The target was a CHRD domain-containing protein from Myxococcaceae.

Target sequence: MRREMLTRLAVPGLVACVLWLTGCGNNTEADTTLAGGNEVPPVTTSATGAANAELEGDELVVNGSFSNLSSDLFPVGGSAAHVHNAPGGENGPILFNLEVSSTDNRNGTFIGRKTLTEDEKVLFEDGNLYVNIHTANFNSGELRGQFKP

Starting minibinder sequence: SMSMEEKVSAEMEEFKEAMDETVAMYEANLDAEKIKRNMNDGFYADEKDAYMLEFKEKFDVSEEEKAALKKAQEEYLEKVKARVKELIEEAEQ

This is the structural model for those sequences.
């Protein structure tokens, strides 16, 4: 006695593609090293740093640290640290300020947030945003790091 | 609420102070190589951008108000650039 009951309706398991279509929890993240050699033109310094950028939805959060600057932080428009818009090897305009915390003007941390437009998300995803730290010896920047998501 | 003239004047006070303090730093320690390295078109562009960002964050500004600030900044920078040229010449004597 053979039962021909086809359970075709019992195959709900075509879900793999659905997870790709939701877009929920879209995170783009990048880490970068801050170095004088990344400046344009390159800067010789023993200073170092690091930064992280995380784009979740429309919000970009940038944070990081720096150590052993060659001279005191040099505020440009009230902040010594910014995110700029240009590809690596080029200089570009300031996109937004980073808030710097330091007790000695030579070592410290920074953080900033920006709600990005769609065009600005493309800039980030294409590697066209960078962090720059300004100092008294290097007013245009001592440490630079390009985000490459 | 503040007029365009009041907004631009308040921001220009801060911009002028920042430029004057930077020039005074080089007047106090005359070094042609350091001045040339730091007081260039890239620096001036960065300072204008930074104070424009502050202007937009402090005030609710129109396109006309942004243009007025940019014009005022560029006019003041002519004085700054002239002074920087003098400092470089003095340092190289």
């Amino acid at each position: 006695m053979r039962r021909e009951m086809l359970t075709r309706l019992a195959v709900p398991g075509l879900v793999a593609c659905v997870l790709w279509l939701t877009g929920c929890g879209n995170n783009t993240e990048a880490d970068t090293t801050l170095a004088g050699g990344n400046e344009v033109p390159p800067v010789t310094t023993s200073a170092t740093g690091a930064a992280n950028a995380e784009l979740e939805g429309d919000e970009l959060v940038v944070n990081g640290s720096f150590s052993n600057l060659s001279s005191d932080l040099f505020p440009v428009g009230g902040s010594a640290a910014h995110v700029h818009n240009a590809p690596g090897g080029e200089n570009g305009p300031i996109l937004f300020n980073l808030e710097v915390s330091s007790t000695d003007n030579r070592n410290g941390t920074f953080i900033g947030r920006k709600t990005l437009t769609e065009d600005e998300k493309v800039l980030f995803e294409d590697g066209n945003l960078y962090v720059n730290i300004h100092t008294a010896n290097f007013n245009s920047g001592e440490l630079r790091g390009q985000f490459k998501p | 609420s503040m007029s365009m003239e009041e907004k631009v004047s308040a921001e220009m006070e801060e911009f002028k102070e920042a430029m004057d303090e930077t020039v005074a730093m080089y007047e106090a320690n005359l070094d042609a190589e350091k001045i040339k390295r730091n007081m260039n078109d890239g620096f001036y562009a960065d300072e204008k951008d930074a104070y424009m960002l502050e202007f937009k964050e402090k005030f609710d500004v129109s396109e006309e108000e942004k243009a007025a600030l940019k014009k005022a900044q560029e006019e003041y920078l002519e004085k700054v650039k002239a002074r920087v040229k003098e400092l470089i010449e003095e340092a190289e004597q």

All structures and binding outcomes here were computed predictions, and none was measured.

## Candidate 1

E47→V + A50→G + E57→L, all in the binder's third helix, ranked far below the starting design, which remained the reference. E47 and A50 had rested against target V76, but their replacements only grazed it. Binder L53 shifted from target I94 to F96, and position 57 made no lasting contact either way. Glycine may have cost both packing and helix stability, though its effect was not isolated.

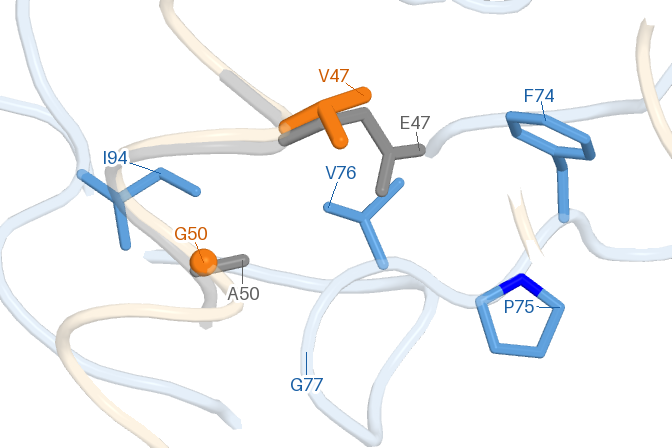
A50→G and E47→V near target V76, G77 and I94, with old side chains gray, new ones orange and target residues blue. Only one of the repeated predictions is pictured each time, with dashes for its possible hydrogen bonds; some don't hold up in repeat predictions, and the text doesn't count them.

## Candidate 2

With S9→E + E14→K + G42→D, the modelled interaction got stronger, and this became the reference. Positions 9 and 14, in the first helix, never steadily engaged the target. In the third helix, G42 had only brushed target S140, whereas aspartate hydrogen-bonded to target N91. A carboxylate suits that amide partner, although the other mutations may have contributed.

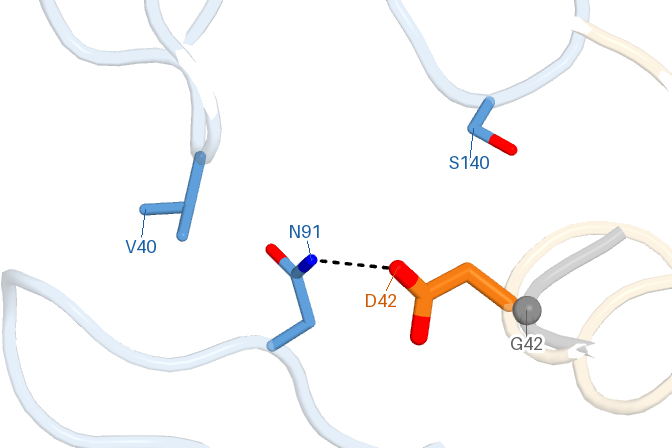
G42→D beside target V40, N91 and S140.

## Candidate 3

D46→N + E47→D was predicted to bind much worse. Position 46, in the third helix, kept light contact with a patch including target H84 and H134, and the shortened residue 47 still met target V76. Binder D49 lost its packing against target P93. Removing the charge at 46 may have mattered, but the contacts changed little.

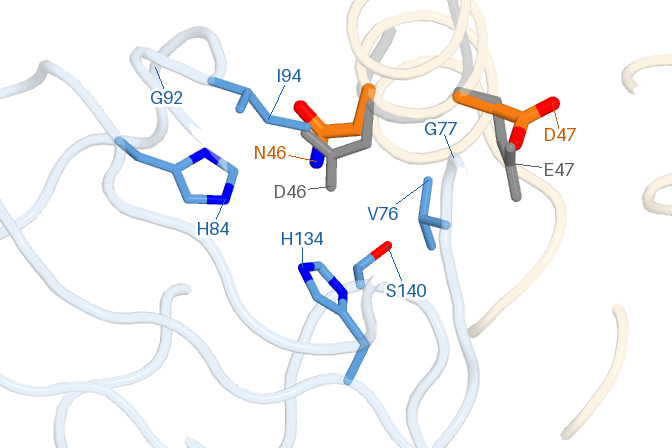
D46→N and E47→D among target V76, H84, I94 and H134.

## Candidate 4

R37→N + D49→K ranked far lower. In the reference, second-helix R37 hydrogen-bonded to the backbone of target N137 and lay against F138. Binder D49 sat against target P93 and I94, bonding to the latter's backbone. The candidate could not be placed reliably, so either shortening residue 37 or reversing the charge at 49 could have been responsible.

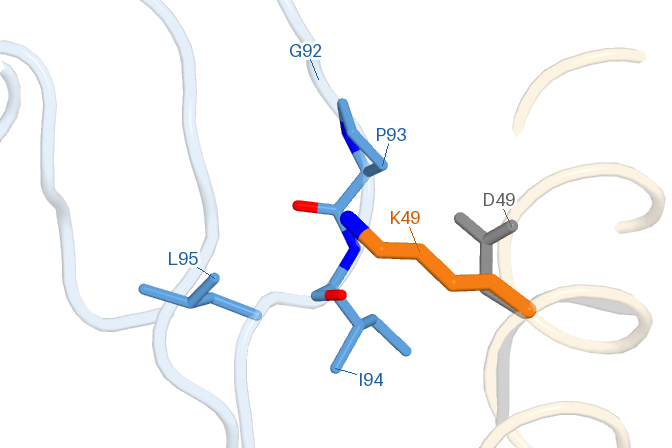
D49→K, overlaid on the earlier design's pose, near target P93 and I94.

## Candidate 5

N40→S, in a binder loop, was predicted to bind better and was carried forward. Like asparagine, serine only skimmed target S140, but nearby binder N38 gained a hydrogen bond to the backbone of target A136. The smaller side chain perhaps let its neighbour settle more favorably.

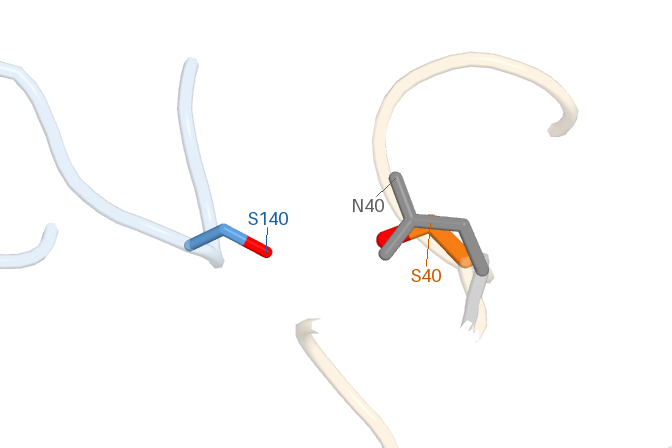
N40→S next to target S140.

## Candidate 6

D46→T made the modelled interaction much weaker. Aspartate had lightly touched target V76, H84, G92, I94, H134 and S140, while threonine pressed against V76 and I94. Closer packing was therefore not enough. This partly polar site may favor a carboxylate, or the branched threonine may have suited the helix poorly.

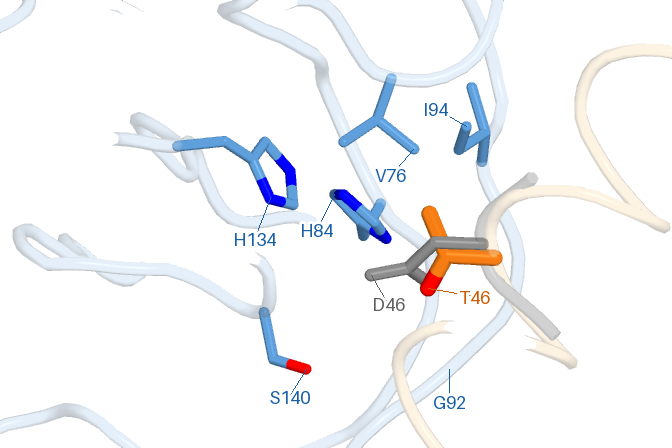
D46→T amid target V76, H84, I94 and H134.

## Candidate 7

E11→M + A18→Y, both in the first helix, ranked far lower than the reference. Neither original residue had a steady target contact. Methionine made none either, while tyrosine reached the backbone of target P75 with a hydrogen bond. These contacts did not explain the drop.

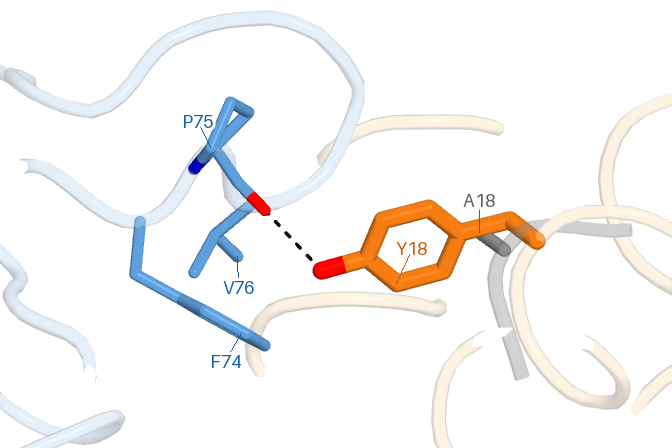
A18→Y near target F74, P75 and V76.

## Candidate 8

After E47→P + D49→E, predicted binding was much worse. Proline stayed against target V76 but lacked glutamate's hydrogen bond to the G77 backbone, and residue 49 kept target I94 while losing P93. Binder D46 gained packing on target I94, but hydrogen bonds from binder D42 to target N91 and from binder F43 to target S140 disappeared. Proline plausibly distorted the third helix.

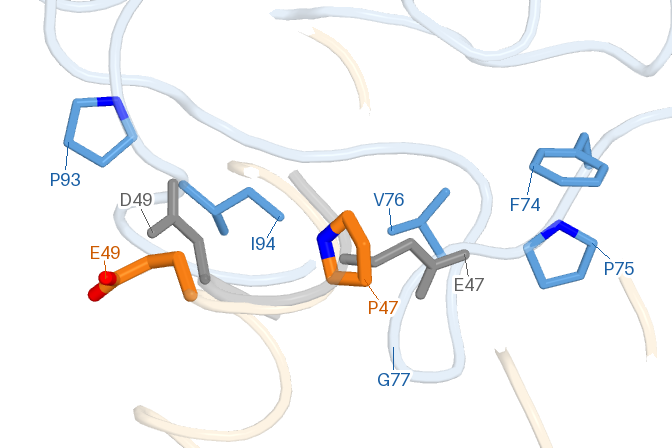
E47→P and D49→E facing target V76, G77, P93 and I94.

## Candidate 9

The modelled interaction for D46→N + E47→S + Y51→L was far weaker. Serine gave up the bond to target G77 and most contact with V76, while leucine lost the packing that tyrosine had made on G77. Position 46 kept its light contacts. Either the looser hold on this target loop or the missing charge at 46 could have explained the result.

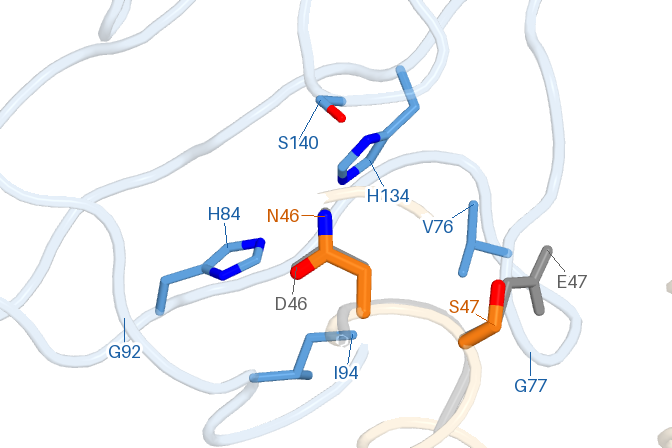
D46→N and E47→S near target V76, G77, H84 and H134.

## Candidate 10

D49→G + L53→V ranked about level with the reference, which was retained. Glycine lost contact with target P93 and I94, and valine left target F96, only brushing I94 and L95. Meanwhile, binder F43 replaced A50 against target V76. The contacts at 49 and 53 thus seemed dispensable, unless that rearrangement compensated.

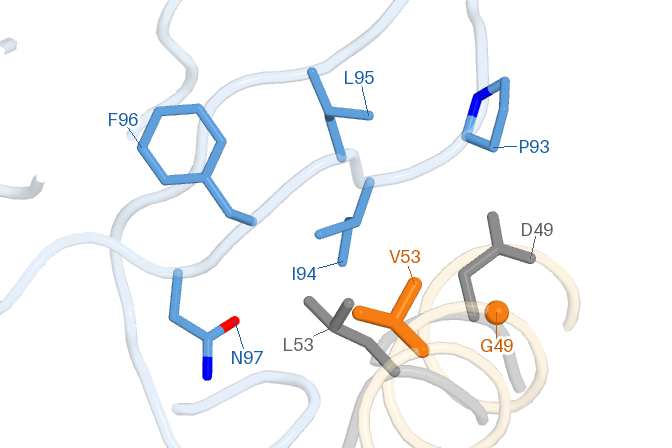
D49→G and L53→V along target P93, I94, L95 and F96.

## Candidate 11

A18→Y + E47→A ranked higher and became the reference. Where alanine had made no steady contact, Y18 hydrogen-bonded to the backbone of target P75 and also leaned on V76. Residue 47 lost its bond to target G77 and now scarcely reached V76, and binder T22 came off target F74.

The same tyrosine had fared badly alongside E11→M, so context mattered. Trimming residue 47 may have made room for the ring against target V76, or the earlier methionine may have been harmful. Neither A18→Y nor E47→A was tested alone.

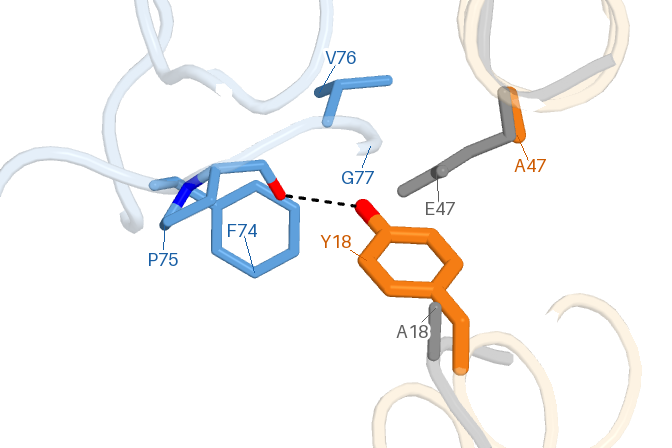
A18→Y and E47→A around target P75, V76 and G77.

## Candidate 12

R37→Y + D46→N + L53→Q was predicted to bind far worse. Tyrosine preserved packing against target F138 but not arginine's bond to the N137 backbone. Glutamine left target F96, while position 46 kept its light contacts. Binder K34, N38 and D49 also lost hydrogen bonds to target N137, A136 and I94, respectively. The polar network apparently frayed, though no single mutation could be blamed.

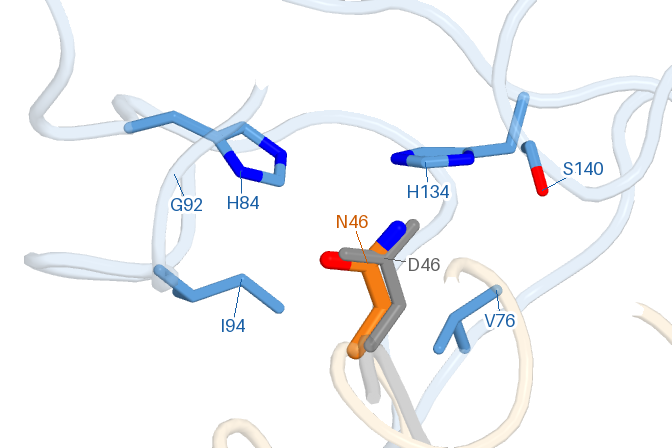
D46→N surrounded by target H84, I94, H134 and S140.

## Candidate 13

With F43→L + A50→R, the modelled interaction weakened sharply. In the third helix, F43 had nestled against target F74 and N139 while its backbone bonded to S140; leucine merely grazed them. Arginine traded alanine's contact with target V76 for G77 and N97, including a bond to the G77 backbone. Binder T22 and D46 gained packing, but D49 and L53 lost target I94 and F96, respectively. The missing ring or the added bulk may have shifted the helix.

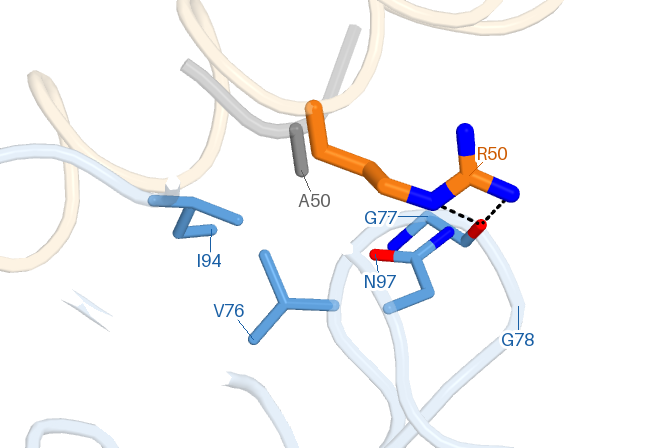
A50→R near target V76, G77 and N97.

## Candidate 14

D42→E left predicted binding essentially unchanged and was not kept. The longer side chain exchanged the hydrogen bond to target N91 for packing against N91 and S140, suggesting that either acidic residue could fit here.

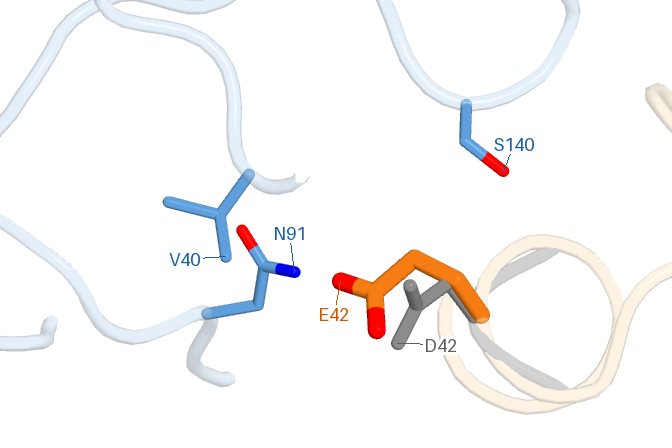
D42→E beside target V40, N91 and S140.

## Candidate 15

F43→K ranked far lower. Phenylalanine had lain against target F74 and N139, whereas the lysine variant had no dependable placement on the target. A flexible, charged side chain was probably a poor substitute for the ring, and the earlier leucine result was also consistent with an aromatic preference.

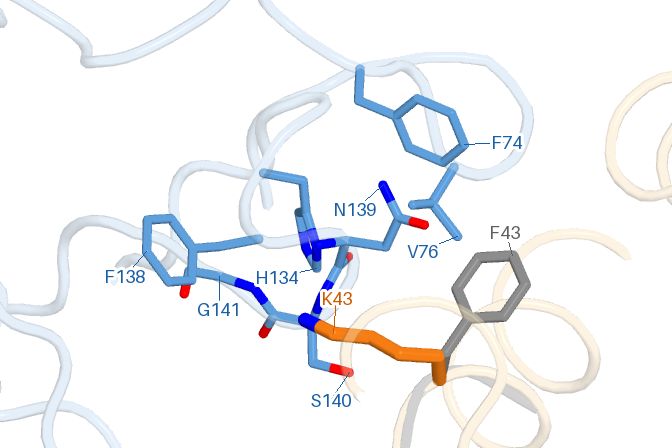
F43→K, overlaid on the earlier design's pose, near target F74, N139 and S140.

## What the predictions favored

Candidate 11 was the best overall and ranked far above the start, carrying S9→E + E14→K + A18→Y + N40→S + G42→D + E47→A.

Final sequence: SMSMEEKVEAEMEKFKEYMDETVAMYEANLDAEKIKRNMSDDFYADAKDAYMLEFKEKFDVSEEEKAALKKAQEEYLEKVKARVKELIEEAEQ

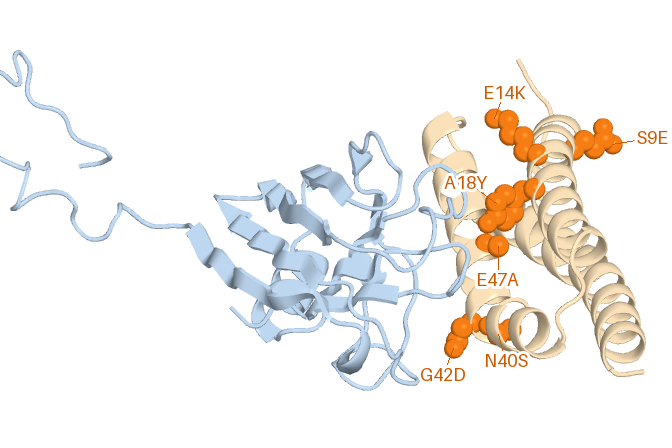
The final complex, with the target pale blue, the binder pale orange and side chains that differ from the start as orange spheres.

In this confidently modelled interface, binder Y26, K34, R37, N38 and S40 hydrogen-bonded to the target loop from A136 to S140. Binder Y18, M25, F43, A50 and Y51 covered the target loop from F74 to G77. Binder D49 and L53 met target P93, I94 and F96, but tolerated being trimmed together.

On the binder, the predictions most clearly favored phenylalanine at 43, aspartate at 46 despite its light contacts, and serine over asparagine at 40. Either acidic residue served at 42. Combined mutations suggested keeping arginine at 37, alanine at 50 and tyrosine at 51, and pairing tyrosine at 18 with alanine at 47.

The predictions disfavored lysine at 43 and threonine at 46. With less certainty, since these came only in combinations, they also argued against leucine at 43, asparagine at 46, proline at 47, lysine at 49, and glycine or arginine at 50.